# Fitting a nanobody to an anti-sigma factor antagonist

The starting design is a nanobody that lies against helices of an anti-sigma factor antagonist from Streptomycetaceae.

Starting nanobody: QVQLVESGGGLVQAGGSLRLSCAASGLTFSDYIMAWFRRAPGKEREFVAAILDSLGRTYYADSVKGRFTISRDHAKNTVSLQMNSLRPEDTAVYYCAARGVDVIGGKVFLLTEHYWGQGTRVTVSA

Target: MSPYLRTRTIDGCVVAELSGEIDIVAAMEITPPLDALTRAPGPGLVVDLEPVDFIDCSGLSVLCRVRSRVRGNGGQVQFVCSRPPTLKVLRATGLLNAFRPVPSVYEALARIGRP

Here is the predicted structure of the unmutated complex.
């Protein structure tokens, strides 16, 4: 399996955990499985960025694609990130307000399913 | 219309070589990252190699580094994958893919455009 992406189910929601350096190679590797997870409507998706050591614009493009696909299906997506370097990248690229990351998977799960 | 047609698959013994080709039409290579993916029986599709023409860069999955080489031929409008030192675990259907890309200030953004070929089967016997 990919060293960059691990998925699990918690309380009926899929948690997609990204790890390591999310550059073009990682972005290309994780796109097909993330497309599969977002192909059809689902209860909710948590994208956990906490294990990410580095992410560039190709990796951010994958995150934007995931968000767009989930929202296009009427679903909910929540992003998890508390690490300052990754938050700085999100701020510098104008994605912080769109992603509205929360500091933990627990908080992300609590937001999913709220009206 | 973008069309990707793979060729070159077949049966080969372990240690052997094959060269896959992808004929691409309806696209300008500088607007795309061209890639090879593969899907082994019972497994998910995985990345193999990519070439980003606009920056002159190539990328490889760790499992194929040193054995596979991606290249392109502008005159023939093709992308090739030279596969050397083949192993049984390289057995898969190999797909050519084109992903829209925008390069701004040296930064690579992956766009929504995503095209796949139909695949070519590679079987590596022990």
């Amino acid at each position: 399996m990919s060293p960059y992406l691990r998925t699990r189910t918690i309380d009926g929601c899929v948690v997609a955990e990204l790890s390591g350096e999310i550059d073009i190679v990682a972005a290309m590797e994780i796109t097909p499985p993330l497309d599969a997870l977002t192909r059809a409507p689902g209860p909710g998706l948590v994208v956990d960025l906490e294990p990410v050591d580095f992410i560039d614009c190709s990796g951010l493009s994958v995150l934007c694609r995931v968000r767009s696909r989930v929202r296009g299906n009427g679903g909910q997506v929540q992003f998890v990130c508390s690490r300052p370097p990754t938050l700085k990248v999100l701020r510098a690229t104008g994605l912080l307000n769109a992603f509205r990351p929360v500091p933990s998977v627990y908080e992300a799960l609590a937001r999913i399913g709220r009206p | 219309q973008v069309q990707l047609v793979e060729s070159g698959g077949g049966l080969v013994q372990a240690g052997g070589s094959l060269r896959l080709s992808c004929a691409a039409s309806g696209l300008t290579f500088s607007d795309y990252i061209m890639a090879w993916f593969r899907r082994a029986p019972g497994k998910e599709r995985e990345f193999v190699a990519a070439i980003l023409d606009s920056l002159g860069r190539t990328y490889y999955a760790d499992s194929v580094k040193g054995r596979f080489t991606i290249s392109r031929d502008h005159a023939k409008n093709t992308v090739s994958l030279q596969m050397n030192s083949l192993r049984p675990e390289d057995t898969a259907v190999y797909y050519c893919a084109a992903r829209g890309v925008d390069v701004i200030g040296g930064k690579v953004f992956l766009l929504t455009e995503h095209y796949w070929g139909q695949g070519t089967r590679v079987t590596v016997s022990a």

The binder's I33, F37, F47 and Y59 cover a largely hydrophobic patch around target I24, V25 and M28, while CDR3 reaches target C57, S58, S61 and R65. Numbering is sequential along each chain, not by antibody convention. All structures and binding outcomes here are computed rather than measured.

Each trial alters the parent, the best design so far. Substituted residues always belong to the binder, and the partners they touch to the target.

## Trial 1

Problem. R99 in CDR3 sits near the target's R65, also positive. Would R99F help or hurt the predicted interaction?

Solution. Help. F99 rests against target M28, as binder A35 now does. Trading charge repulsion for hydrophobic contact probably explains the gain. R99F is carried forward.

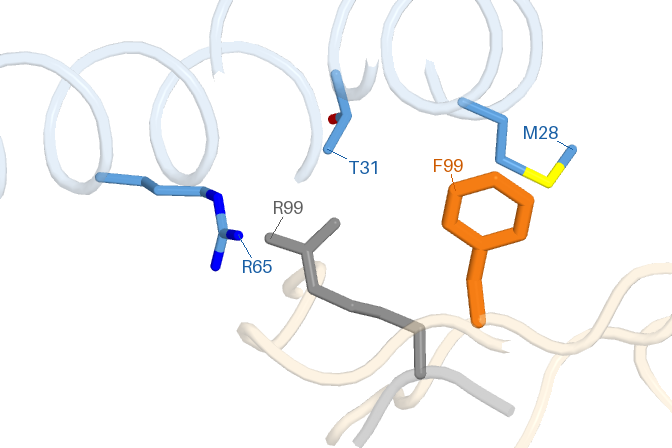
R99F, with the old side chain gray, the new one orange, and target M28, T31 and R65 blue. Only one of the repeated predictions is pictured each time, with dashes for its possible hydrogen bonds; some don't hold up in repeat predictions, and the text doesn't count them.

## Trial 2

Problem. E113 in CDR3 has no lasting target contact. Judge the E113D variant: does predicted binding drop?

Solution. No, it holds steady. The shorter acid also finds no partner, which likely makes its length unimportant. The parent stays.

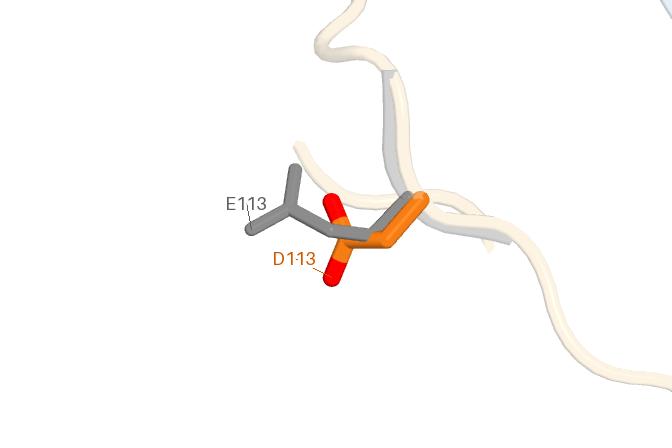
E113D, with no target residue near enough to draw.

## Trial 3

Problem. I33 in CDR1 touches I24 and M28. Would I33L be a gain or a loss for modelled binding?

Solution. A large loss. Leucine touches the same residues, but binder A35 leaves M28 and binder F37 leaves E29. The different branching may shift how the binder sits.

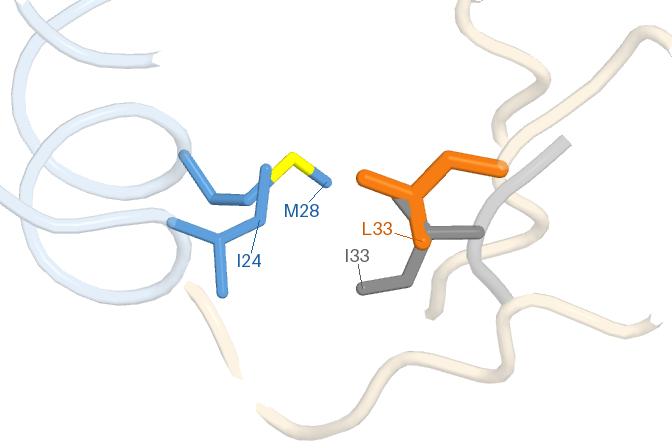
I33L beside target I24 and M28.

## Trial 4

Problem. L110 in CDR3 touches A27, and its backbone hydrogen-bonds to S61. Does the L110F variant retain less predicted affinity than the parent?

Solution. No, about the same. The ring adds I24, M28, S58 and V62, while binder A35 loses M28, so gains and losses may cancel. The parent stays.

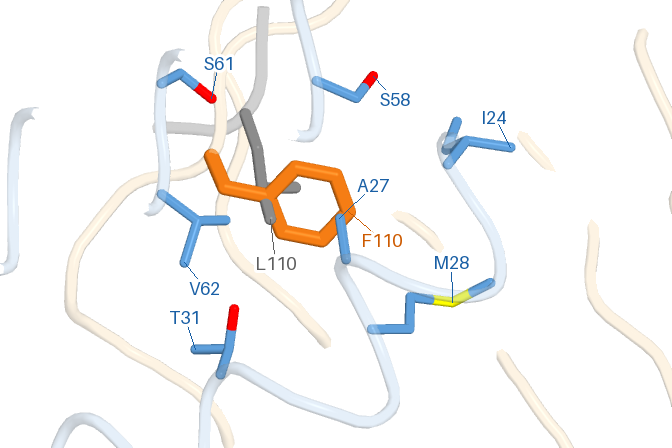
L110F among target I24, A27, M28, S58, S61 and V62.

## Trial 5

Problem. Y59 in CDR2 lies across I24 and V25. Would Y59V help or hurt the predicted interaction?

Solution. Hurt, badly. Valine reaches only V25 and is probably too short to cover this hydrophobic pair.

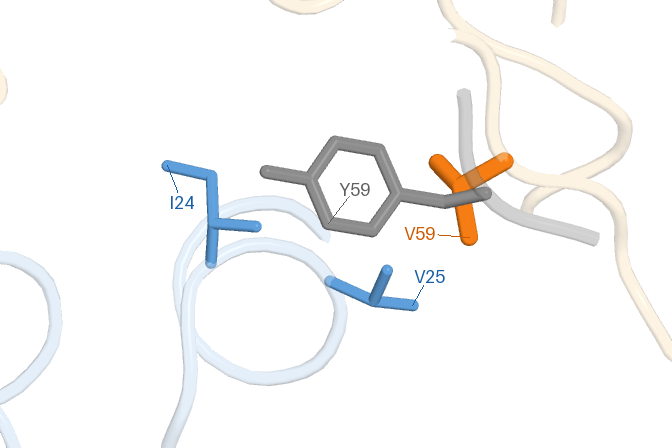
Y59V beside target I24 and V25.

## Trial 6

Problem. In CDR3, F99 touches M28, L110 meets A27 and S61, and T112 meets R65. With F99I, L110Y and T112D together, does predicted binding drop?

Solution. Yes, steeply. No reliable bound arrangement emerges, and the blame cannot be assigned to any one substitution.

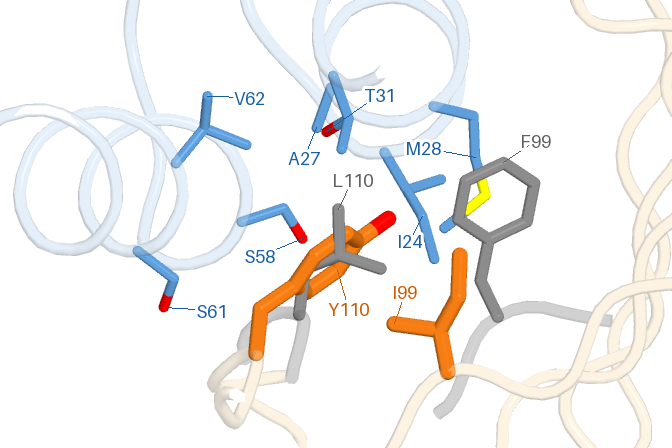
L110Y and F99I, with target residues including A27, M28 and S61.

## Trial 7

Problem. The ring of F99 leans on M28. Would F99N be a gain or a loss for predicted binding?

Solution. A large loss. The binder's placement becomes uncertain. A small polar amide is presumably a poor partner for methionine.

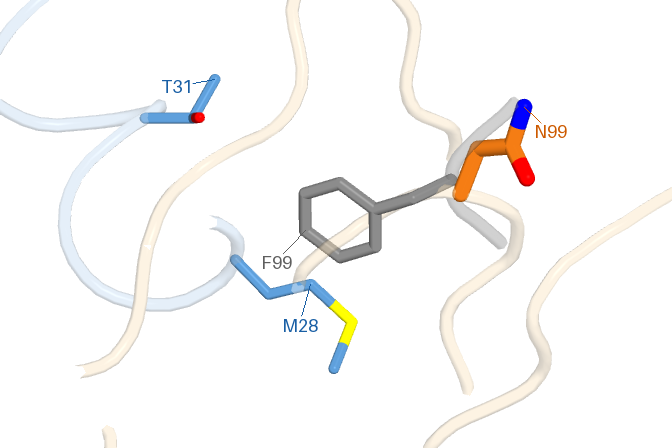
F99N laid onto the parent's pose, near target M28 and T31.

## Trial 8

Problem. In CDR3, V108 pairs backbones with S58, F109 touches C57, and T112 meets R65. Does a variant with V108W, F109S and T112D retain less predicted affinity than the parent?

Solution. Yes, less. D112 forms a salt bridge with R65, but W108 and S109 only graze the target. Poorer packing may outweigh the charge pairing, though the effects are not separated.

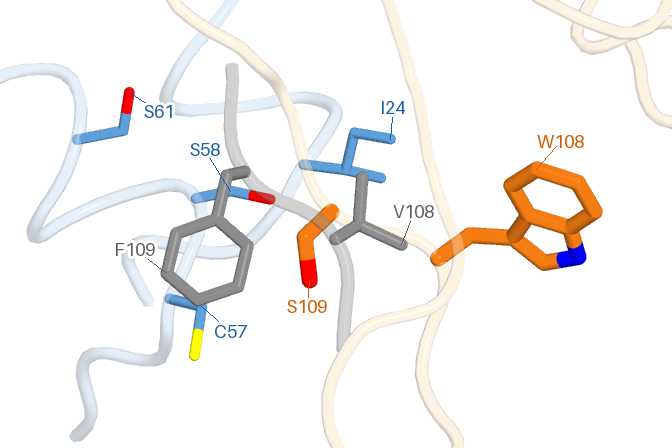
V108W and F109S near target I24, C57, S58 and S61.

## Trial 9

Problem. T112 touches R65 and hydrogen-bonds to it through its backbone, while G100 and E113, also in CDR3, lack stable partners. Would G100R, T112D and E113D help or hurt the predicted interaction?

Solution. Help. D112 keeps the backbone bond and adds a salt bridge to R65, whereas R100 and D113 make no lasting contact. The bridge is a plausible cause, but T112D is not tested alone. All three are carried forward.

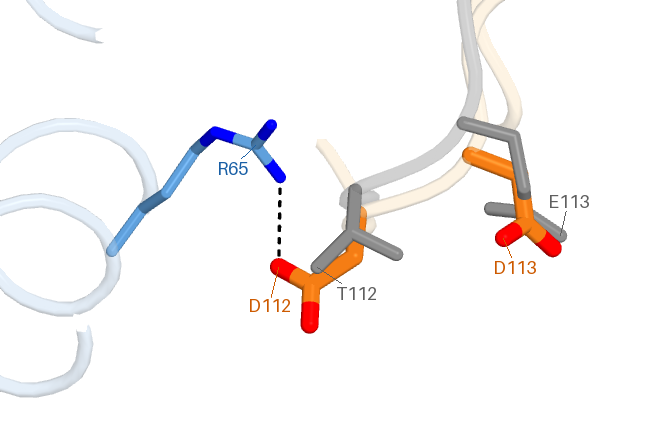
T112D and E113D with target R65.

## Trial 10

Problem. Y59 still covers I24 and V25. Judge the Y59W variant: does modelled binding drop?

Solution. Yes, it drops. Tryptophan keeps both partners, but binder A35 loses M28. Since valine also loses, this site seems to suit tyrosine's size and shape.

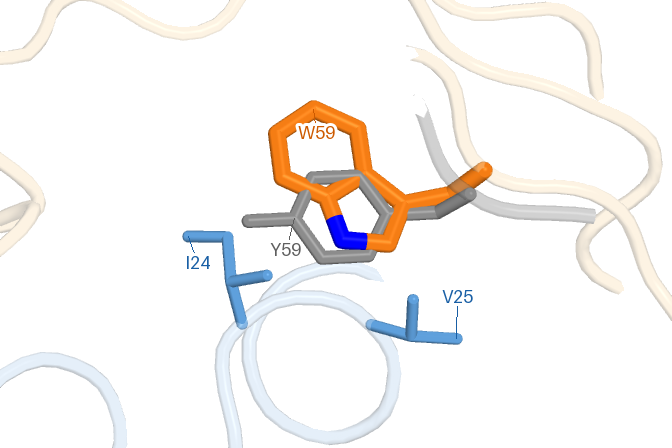
Y59W beside target I24 and V25.

## Trial 11

Problem. A35 in CDR1 and F99 both touch M28, and V108 pairs backbones with S58. Would A35S, F99Y and V108L be a gain or a loss for predicted binding?

Solution. A loss. Y99 hydrogen-bonds to M28's backbone and reaches T31, and L108 adds I24, but S35 only brushes M28 and binder I33 loses I24. Added polarity around M28 may be costly, though no substitution is isolated.

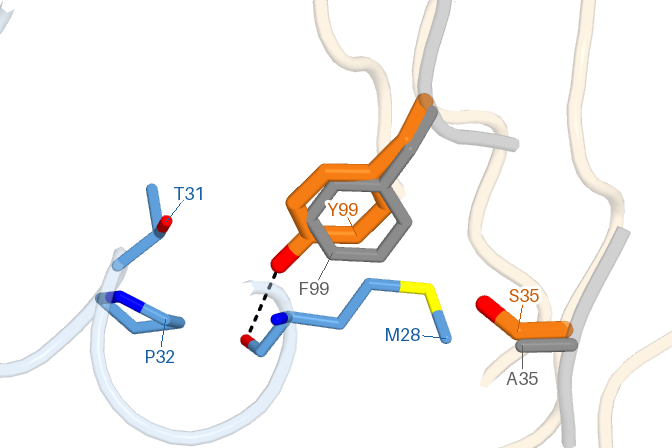
F99Y and A35S near target M28, T31 and P32.

## Trial 12

Problem. A35 touches M28, F109 touches C57, and H114 in CDR3 meets T31 and hydrogen-bonds to D35. Does a variant with A35S, F109T and H114S retain less predicted affinity than the parent?

Solution. Yes, far less. T109 still meets C57, but neither serine holds on to the target. The lost contacts at 35 and 114 may both contribute.

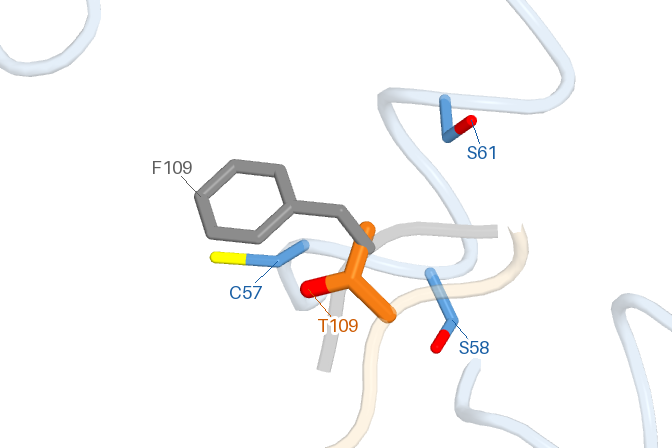
F109T near target C57, S58 and S61.

## Trial 13

Problem. The methyl group of A35 sits against M28. Would A35W help or hurt the modelled interaction?

Solution. Hurt, severely. The binder can no longer be placed reliably, probably because a space that fits alanine cannot hold tryptophan.

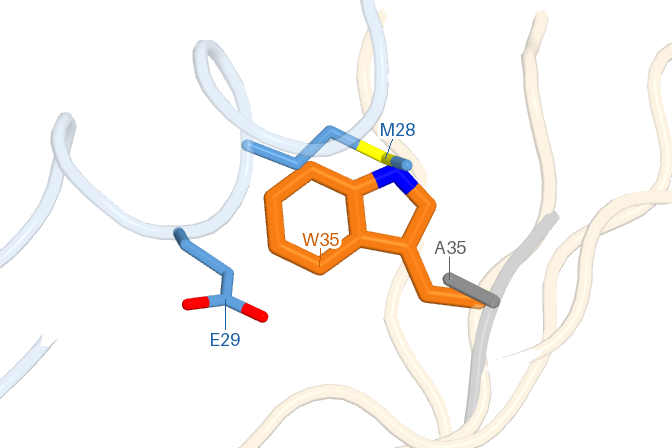
A35W laid onto the parent's pose, near target M28 and E29.

## Trial 14

Problem. I33 touches I24 and M28, V108 bonds to S58, and F109 touches C57. With I33K, V108Y and F109I, does predicted binding drop?

Solution. Yes, sharply. The complex is too uncertain to read contacts from. A charge facing hydrophobic residues is one suspect, but the CDR3 changes could also matter.

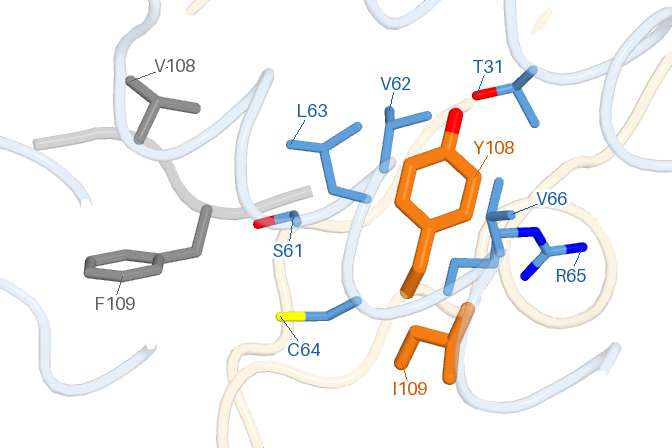
V108Y and F109I laid onto the parent's pose, with target residues including S61, V62 and R65.

## Trial 15

Problem. In the present parent, L110 touches A27 and S58 and bonds to S61. Would L110F now be a gain or a loss for predicted binding?

Solution. A loss. The ring meets the same residues as in trial 4, and target M28 again trades binder A35 for A50. These contacts do not explain why a formerly neutral substitution now hurts.

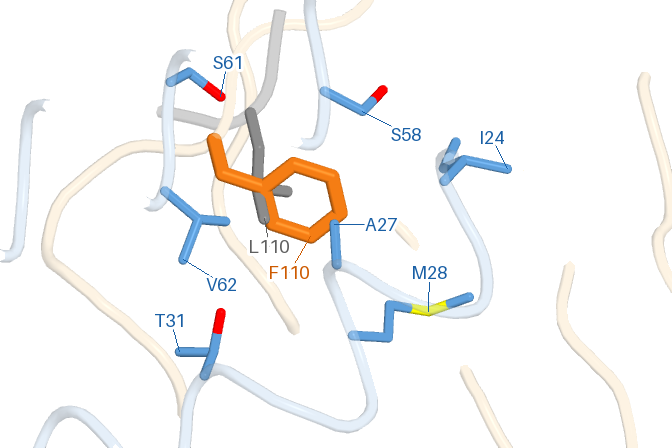
L110F among target I24, A27, M28, S58, S61 and V62.

## Trial 16

Problem. H114 touches T31 and hydrogen-bonds to D35. Does the H114Y variant retain less predicted affinity than the parent?

Solution. No, it holds more. Tyrosine keeps a hydrogen bond to D35 and lies against T31, P32 and D35. Its larger ring likely covers more helix while still satisfying the acid. H114Y is carried forward.

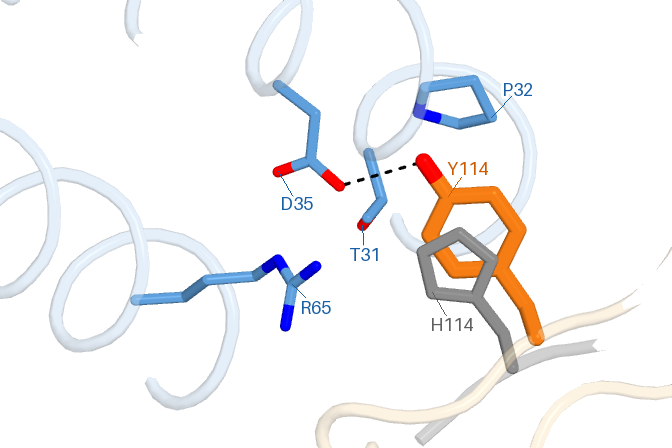
H114Y near target T31, P32, D35 and R65.

## Trial 17

Problem. S54 and G56 in CDR2 lack stable partners, and L110 meets A27 and S61. Would S54A, G56D and L110F help or hurt the predicted interaction?

Solution. Hurt, greatly. F110 repeats its earlier contacts, binder A35 again loses M28, and A54 and D56 stay unengaged. Replacing glycine might strain CDR2, but the contacts leave the size of the loss unexplained.

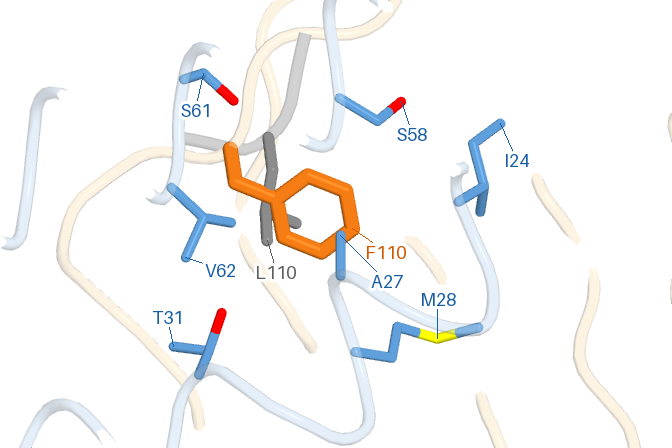
L110F with target I24, A27, M28, S58, S61 and V62.

## Trial 18

Problem. I33 touches M28, K107 in CDR3 touches C57, and Y114 covers T31, P32 and D35. With I33L, K107F and Y114M, does predicted binding drop?

Solution. Yes, by a lot. L33 touches I24 and M28 and F107 keeps C57, but M114 reaches only T31. I33L was harmful alone, and losing the D35 hydrogen bond probably adds to the damage.

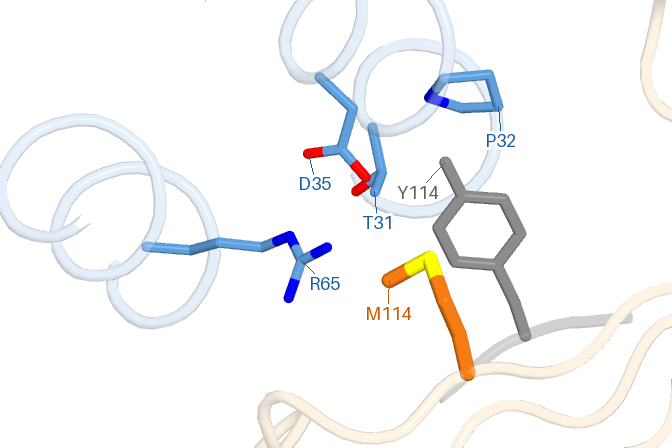
Y114M near target T31, P32, D35 and R65.

## The final design and what the target wants

The best design comes from trial 16. It carries R99F, G100R, T112D, E113D and H114Y and is predicted to bind far better than the start.

Final sequence: QVQLVESGGGLVQAGGSLRLSCAASGLTFSDYIMAWFRRAPGKEREFVAAILDSLGRTYYADSVKGRFTISRDHAKNTVSLQMNSLRPEDTAVYYCAAFRVDVIGGKVFLLDDYYWGQGTRVTVSA

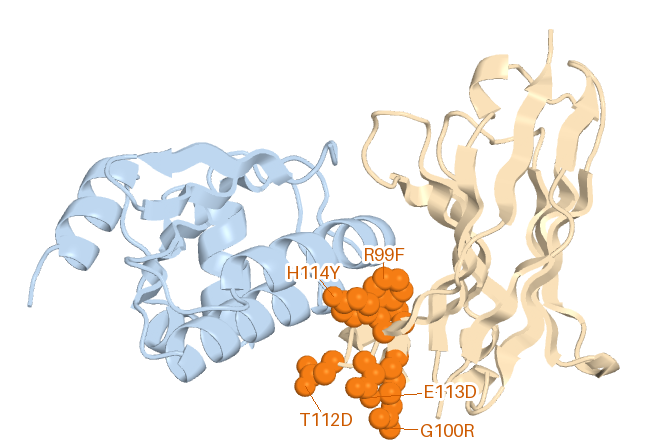
The final complex, with the target pale blue, the binder pale orange, and side chains that differ from the start as orange spheres.

The predictions favor a close hydrophobic fit around target M28, supplied by binder I33, a small A35, and the rings of F37, F47 and F99. Tyrosine at binder position 59 suits target I24 and V25.

In CDR3, they favor keeping K107 and F109 against target C57, and V108 and L110 with their backbone bonds to target S58 and S61. Tyrosine at 114 suits target T31, P32 and D35. Aspartate at 112 complements target R65, although its benefit appears only alongside G100R and E113D.

They disfavor arginine or asparagine at 99, leucine at 33, bulk at 35, and valine or tryptophan at 59. Phenylalanine at 110 touches more of the target yet never improves predicted binding, so extra contact alone is a poor reason to enlarge a side chain.